Engineer: The target is the exodeoxyribonuclease 7 small subunit from a Syntrophomonadaceae bacterium: MSFEKDYNRLQEIVKKLEEGDLPLQTSLELFEEGIGLFRRCQEELSKAEGKISQLIKSVDQGWEPVPLDLTGGRERD

The starting antibody Fv, numbered sequentially along its heavy (H:) and light (L:) chains, is: VH: EVQLQQSGAELVKPGASVKLSCTASGFDFDYYLFHWVKQRPEQGLEWIGRILPIVGVERYDPKFQGKATITADTSSNSAYLQVSSLTSEDTAVYYCARYLLLDISMDYWGQGTSVTVSS VL: DIQMTQTTSSLSASLGDRVTISCRASQDISKYLNWYQQKPDGTVKLLIYYTSKLFSGVPSRFSGSGSGTDYSLTISNLEQEDVATYFCQQVYDSPFTFGGGTKLEIK

The two are predicted to dock like this:
């Protein structure tokens, strides 16, 4: 599931609820789905924050000096 | 293409339980509800209940409360119906159907699973 | 529980006919009424939702109407493939009950 699909679906649900004139049962089910989608969107944002924090830590730690004798002579290709 | 593939026919003994499956493909499983419908031989359709997989919430017709248990597994794109304490009254075809909440309809149905309870 | 009644359990008509199938709710369901077709092999398909909205891929010879407690499905220009049992269902309040069905046969 992609964040964009969930977000777009949540927007459709909110629009449907704002239009009103729905059976109570349908409104409750739309609200339940909306809460589920909202929570899933929050989880994806938290994962993105975690990845950004890992990248920031990598940049802040900088380059570790590579000992000259460990990198000498080895080629990947 | 939207598909709901139901598990195969069951021949079971009174007092046992059966678990029927309904596997979805061709759409995003979490954006729909899944309803279960019972049809006894030569009779009409009875709504059993439904599940909303994204939050795991089910609702039932009160007459199936305790008889039927509906579950879902998003990782396998599957909904399940368990019918317990089987009697001859449970001999039926059981349908699953996708429910589109925005249109308020059971828009695609599985092929049905025949359950026969015999002693 | 909302009871749905289809008083005609069986209907026989000729090819090309126009037939109307009735459905009555025990209370006002505010047009939250769907129609389904069950073929003899057991296959079930949605025809009409919200009283009159035609589901994708359904021939335009199918139409629905009604309000309050009284609803109907109309099939114009009846074709052999329309041999089926037709069910109404209210989706206004849980449990989402079905009518008893109307079996359509071609003479």
């Amino acid at each position: 599931m992609s964040f964009e699909k969930d977000y777009n679906r949540l927007q459709e649900i909110v629009k449907k609820l704002e239009e009103g004139d729905l059976p109570l049962q349908t409104s409750l089910e739309l609200f339940e789905e909306g809460i589920g989608l909202f929570r899933r969107c929050q989880e994806e944002l938290s994962k993105a924050e975690g990845k950004i924090s890992q990248l920031i830590k990598s940049v802040d730690q900088g380059w570790e000096p590579v000992p000259l004798d460990l990198t000498g002579g080895r080629e990947r290709d | 293409e939207v598909q709901l593939q139901q598990s195969g026919a069951e021949l079971v003994k009174p007092g046992a339980s059966v678990k029927l499956s309904c596997t979805a493909s061709g759409f995003d499983f979490d954006y729909y509800l899944f309803h279960w419908v019972k049809q006894r031989p030569e009779q009409g359709l009875e709504w059993i209940g439904r599940i909303l997989p994204i939050v795991g919430v089910e609702r039932y017709d009160p007459k199936f409360q305790g008889k039927a248990t509906i579950t879902a597994d998003t990782s396998s794109n599957s909904a399940y119906l368990q019918v317990s304490s089987l009697t001859s009254e449970d001999t039926a075809v059981y349908y699953c159907a996708r429910y589109l909440l925005l249109d308020i309809s059971m828009d695609y149905w599985g092929q049905g699973t025949s359950v026969t309870v015999s002693s | 529980d909302i009871q749905m009644t289809q008083t005609t359990s069986s209907l026989s008509a000729s090819l090309g006919d126009r037939v109307t199938i009735s459905c009555r709710a025990s209370q006002d369901i505010s047009k939250y009424l769907n129609w389904y077709q069950q073929k003899p092999d057991g296959t079930v398909k949605l025809l009409i939702y919200y009283t009159s909205k035609l589901f994708s891929g359904v021939p335009s010879r199918f139409s629905g109407s009604g309000s309050g407690t009284d609803y109907s499905l109309t099939i114009s220009n009846l074709e052999q493939e329309d041999v089926a049992t037709y069910f109404c269902q209210q989706v206004y309040d849980s449990p989402f009950t079905f009518g008893g069905g109307t079996k359509l046969e071609i003479k």

Analyst: All structures and outcomes here are computed predictions of the interface, not measurements.

Engineer: What does H:Y31N do in CDR-H1?

Analyst: H:Y31 lies against target K5, D6, R9 and L37, hydrogen-bonding to the D6 side chain and the K5 and D6 backbone, while its own backbone bonds to R9. The mutant scores far below the starting design, and no reliable pose emerges. Asparagine is probably too short to replace a ring that both packs and carries a hydrogen-bonding tip.

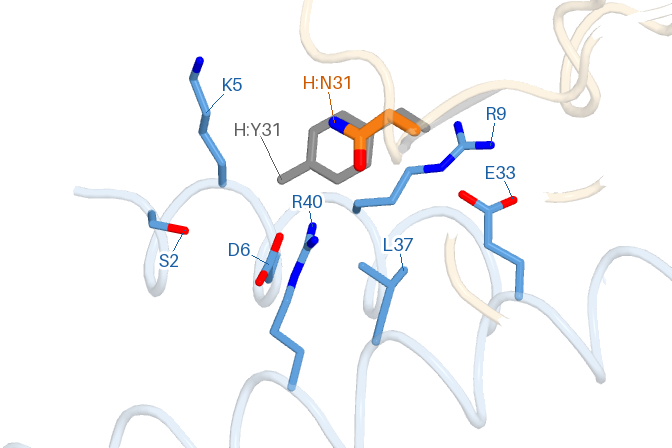
H:Y31N near target K5, D6, R9 and L37, with the old side chain gray, the new one orange and target residues blue. Only one of the repeated predictions is pictured each time, with dashes for its possible hydrogen bonds; the description keeps to bonds found in a majority of the models.

Engineer: And H:R59Y, in CDR-H2?

Analyst: H:R59 forms a salt bridge with target E32. Predicted binding is weaker with tyrosine. It touches and hydrogen-bonds to E32, but a neutral ring apparently makes a poor substitute for the charge pair in this pose.

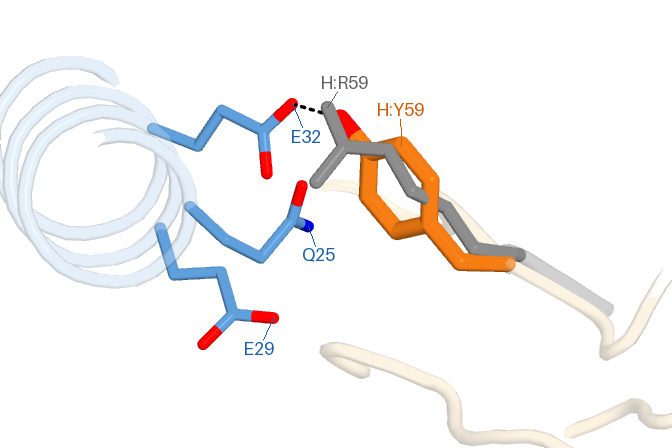
H:R59Y with target Q25, E29 and E32.

Engineer: What about L:Y92M, in CDR-L3?

Analyst: L:Y92 rests against target P23. The mutant scores level with the starting design. Methionine also meets the proline, suggesting that a flexible nonpolar chain serves as well as a ring.

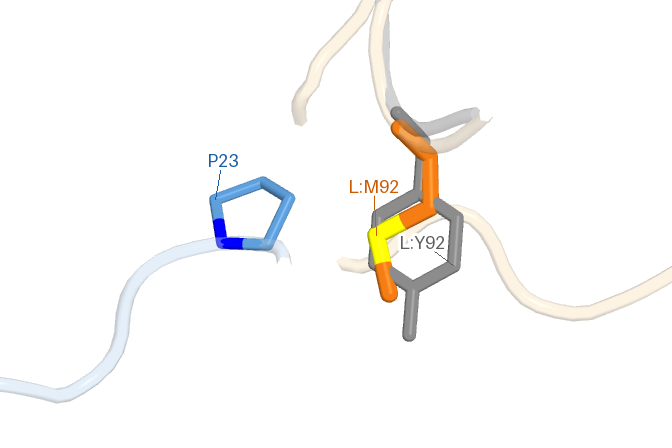
L:Y92M beside target P23.

Engineer: And L:Y92F at the same spot?

Analyst: This removes only the hydroxyl from the ring touching P23. Predicted binding is essentially unchanged. Phenylalanine keeps the contact, so the hydroxyl seems dispensable.

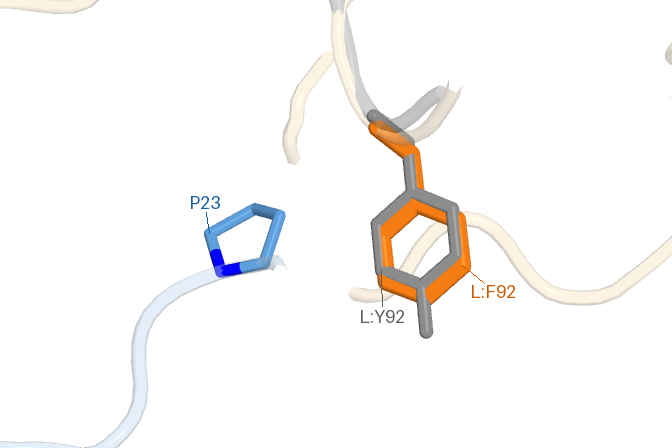
L:Y92F beside target P23.

Engineer: Next door, what does L:D93T do?

Analyst: L:D93 only grazes target Q25. The mutant scores about the same. Threonine makes no lasting contact, and there was probably little to lose.

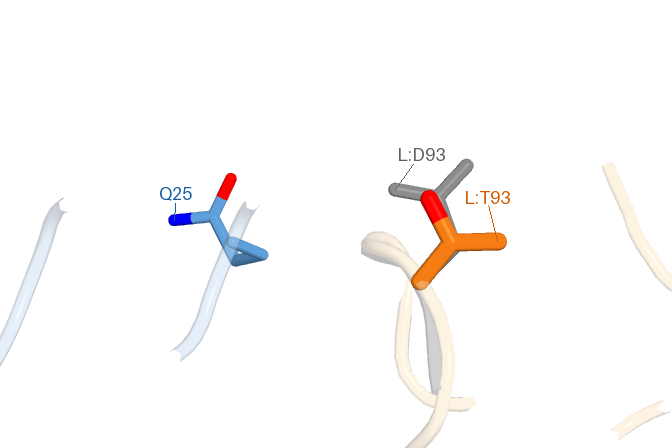
L:D93T near target Q25.

Engineer: How does H:D30F fare in CDR-H1?

Analyst: H:D30 sits against target R40 and forms a salt bridge with it. The substitution is predicted to destabilize the complex. Its pose is uncertain, but phenylalanine cannot balance arginine's charge, which likely explains the loss.

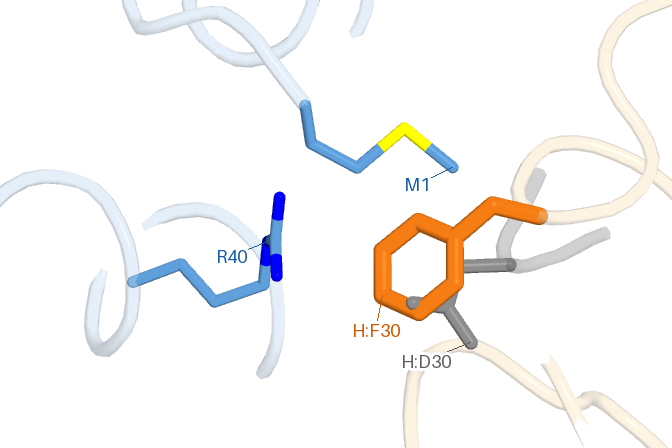
H:D30F with target M1 and R40.

Engineer: What happens with L:F96L, in CDR-L3?

Analyst: L:F96 leans on target Q25. The mutant is expected to be a stronger binder and becomes the working design. Leucine has no persistent target contact, and L:S94 also loses its contact with Q25. Perhaps the ring crowded this polar residue, though the contacts alone don't explain the gain.

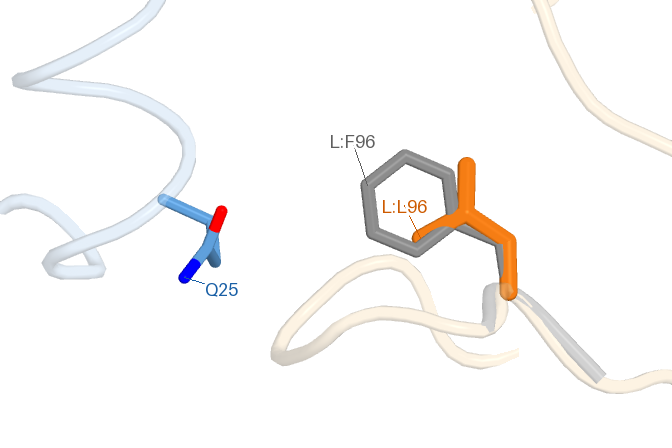
L:F96L near target Q25.

Engineer: On that background, what does H:Y31R do?

Analyst: H:Y31 still has its hydrogen bonds and lies against target K5, R9 and L37. Predicted binding is much weaker, with no dependable pose. Arginine has length but would bring positive charge near K5 and R9. Like asparagine, it also lacks the aromatic ring this site seems to need.

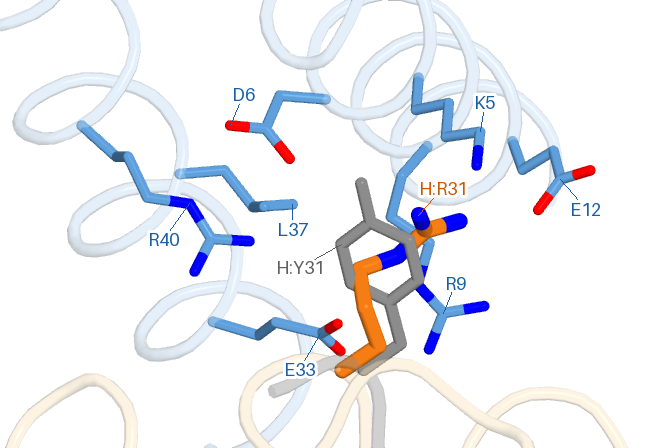
H:Y31R with target K5, D6, R9 and L37.

Engineer: And H:Y99K, in CDR-H3?

Analyst: H:Y99 just brushes target E29. The mutant scores far below the working design and cannot be placed reliably. So slight a contact doesn't account for that. The ring may support the loop or the pairing of the antibody chains.

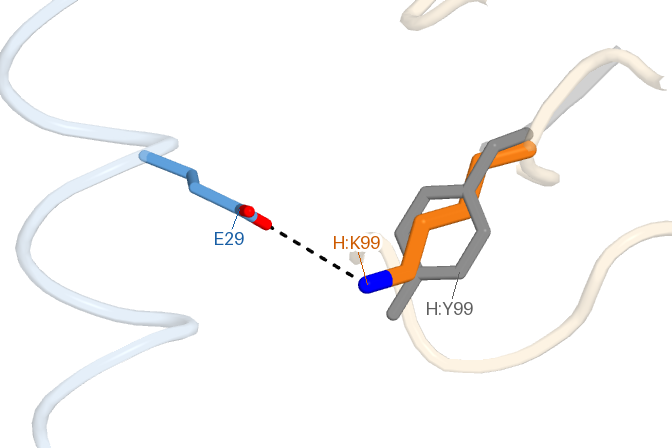
H:Y99K near target E29.

Engineer: What about H:S105M in the same loop?

Analyst: H:S105 has no regular contact with the target. This substitution is predicted to stabilize the complex and joins the working design. Methionine stays off the target too, but H:Y31 regains its packing against D6 and H:I54 reaches R40, while H:Y31 loses its bond to the K5 backbone. The benefit is presumably indirect, perhaps through packing within the antibody.

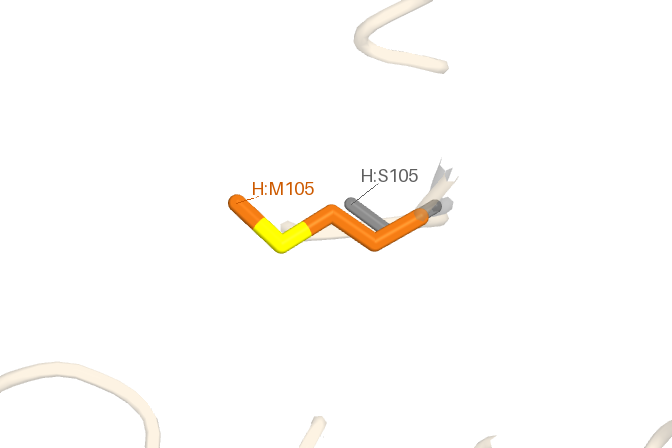
Close-up of H:S105M, with no target residue near enough to draw.

Engineer: Back in CDR-H1, what does H:F29Y do?

Analyst: H:F29 doesn't consistently reach the target. The mutant scores on a par with the working design and isn't kept. Tyrosine grazes K5, H:Y31 recovers its K5 backbone bond, and H:L102 meets L30. Meanwhile the salt bridge from H:D28 to K5 disappears, as does packing of H:Y31 on D6 and H:I54 on G36. These shifts seem to cancel.

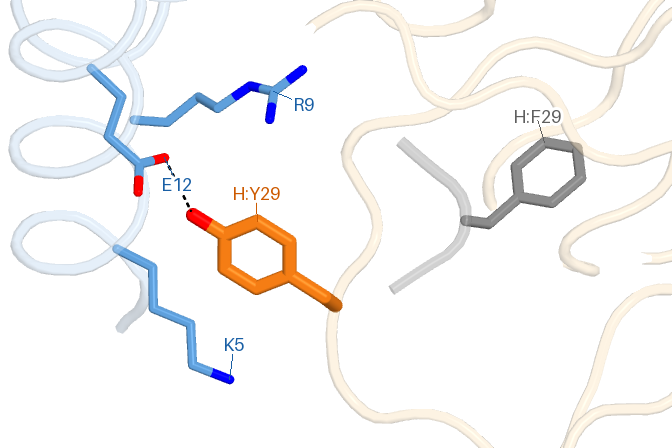
H:F29Y near target K5, R9 and E12, with the old binder laid onto the new pose.

Engineer: And L:V91Q, in CDR-L3?

Analyst: L:V91 makes no sustained target contact. Predicted binding hardly moves. Glutamine only skims P23, apparently too lightly to matter.

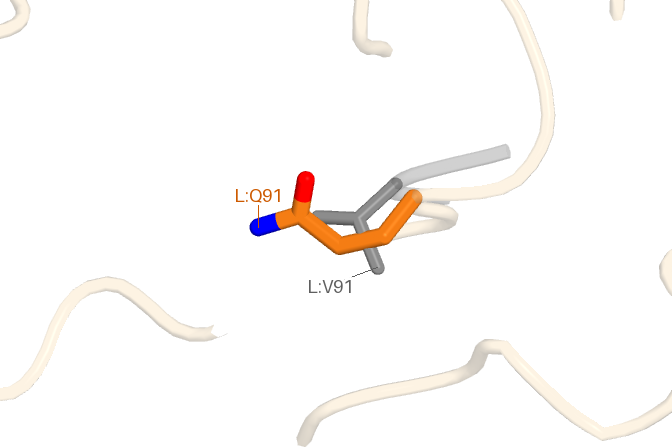
Close-up of L:V91Q, with no target residue near enough to draw.

Engineer: How about L:Y32E, in CDR-L1?

Analyst: L:Y32 lies against target P23 and hydrogen-bonds to the backbone of D21. The mutant is expected to be a much weaker binder, and its pose is unresolved. Glutamate likely gives up both interactions while putting negative charge near the acidic D21.

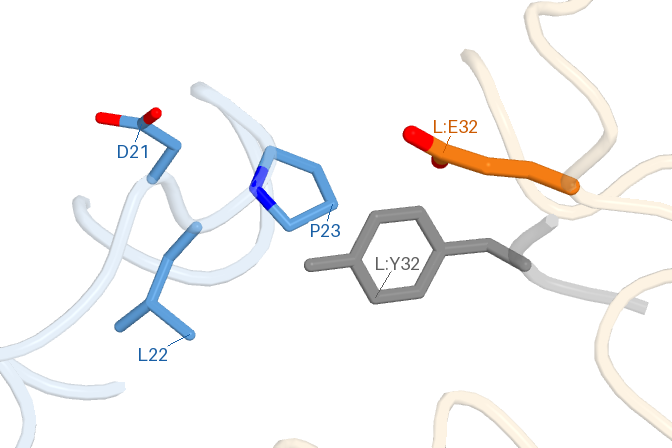
L:Y32E with target D21, L22 and P23.

Engineer: What does H:L100D do in CDR-H3?

Analyst: H:L100 has no stable target contact. The mutant scores above the working design and replaces it. Aspartate doesn't engage the target either, but H:Y31 bonds to the K5 backbone again and H:V55 meets E32, while H:I54 leaves R40. A small polar residue may suit the loop's shape or solvent exposure better than leucine.

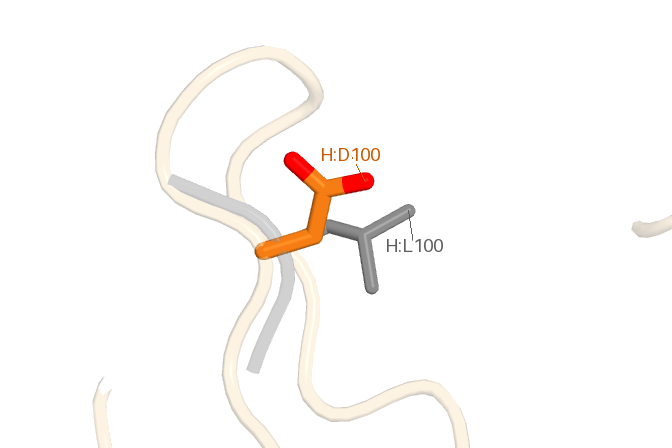
Close-up of H:L100D, with no target residue near enough to draw.

Engineer: And H:F34I, in CDR-H1?

Analyst: H:F34 sits clear of the target. Predicted binding stays about the same, so phenylalanine remains. Isoleucine is also out of contact, and the loss of H:V55's touch on E32 appears to cost little.

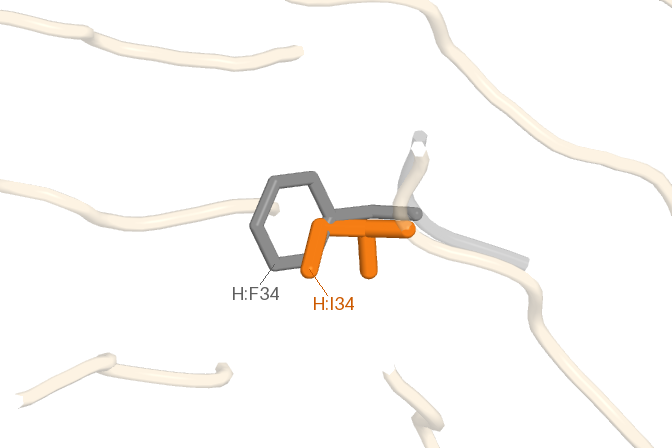
Close-up of H:F34I, with no target residue near enough to draw.

Engineer: What about H:R59S?

Analyst: In the working design, H:R59 no longer bridges to target E32 and merely brushes Q25. The mutant scores about equally and isn't adopted. Serine makes no lasting contact. With the salt bridge already gone, arginine probably matters less than when tyrosine replaced it, though serine's smaller size could also play a part.

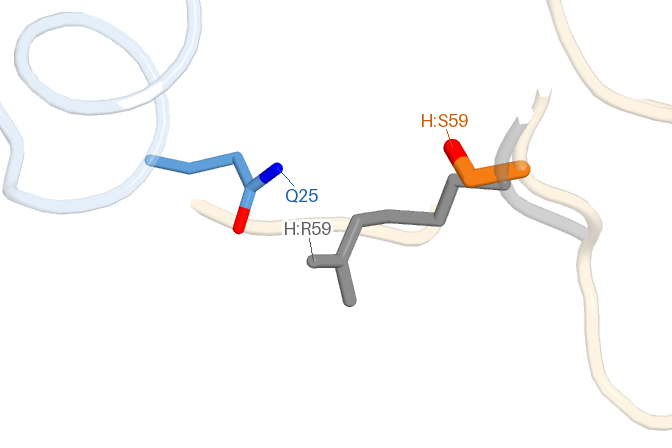
H:R59S near target Q25.

Engineer: And H:D100N?

Analyst: H:D100 has no direct hold on the target. Predicted binding is comparable with asparagine, which also stays out of contact, and aspartate is retained. That suggests the earlier gain came from swapping leucine for a small polar residue, rather than from negative charge.

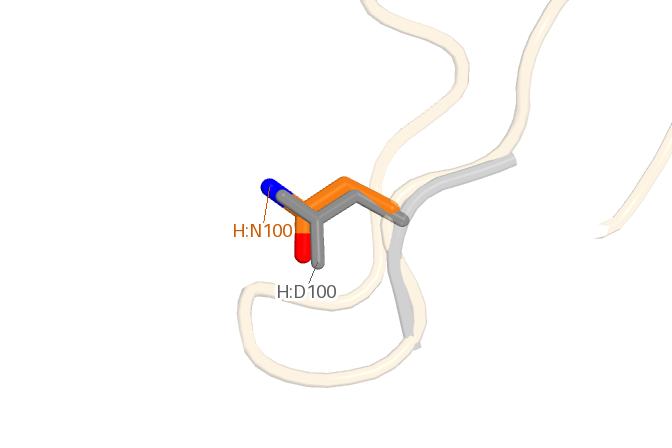
Close-up of H:D100N, with no target residue near enough to draw.

Engineer: Which design comes out best overall?

Analyst: The one carrying H:L100D/H:S105M/L:F96L. It scores far above the starting design, with moderate confidence in its predicted interface. Its sequence is: VH: EVQLQQSGAELVKPGASVKLSCTASGFDFDYYLFHWVKQRPEQGLEWIGRILPIVGVERYDPKFQGKATITADTSSNSAYLQVSSLTSEDTAVYYCARYDLLDIMMDYWGQGTSVTVSS VL: DIQMTQTTSSLSASLGDRVTISCRASQDISKYLNWYQQKPDGTVKLLIYYTSKLFSGVPSRFSGSGSGTDYSLTISNLEQEDVATYFCQQVYDSPLTFGGGTKLEIK

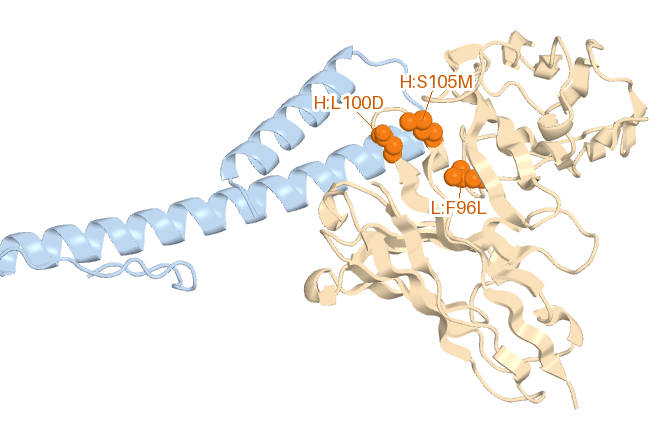
The final complex, with the target pale blue, the binder pale orange and side chains that differ from the start as orange spheres.

Engineer: So what does this target want from a binder?

Analyst: The predictions favor tyrosine at H:31, packing and hydrogen-bonding along the helical surface at target K5, D6, R9 and L37. They also favor tyrosine at L:32 for the target's D21 to P23 loop, and aspartate at H:30 opposite R40. Nearby, L:92 accepts tyrosine, phenylalanine or methionine against P23.

Other modelled contacts go untested by substitution. H:D28 pairs with target K5, and H:R50 with E29. Aliphatic H:L52 and H:I54 cover E32, E33, G36 and L37, while H:L101, H:L102 and H:I104 span R9, E12, I13, K16, T26, E29 and L30.

The predicted gains come from residues without steady target contact: leucine at L:96, methionine at H:105 and a small polar side chain at H:100. The predictions argue against asparagine or arginine at H:31, glutamate at L:32, phenylalanine at H:30, and tyrosine at H:59 while its salt bridge is present. They also disfavor lysine at H:99, where the tyrosine seems important despite hardly meeting the target.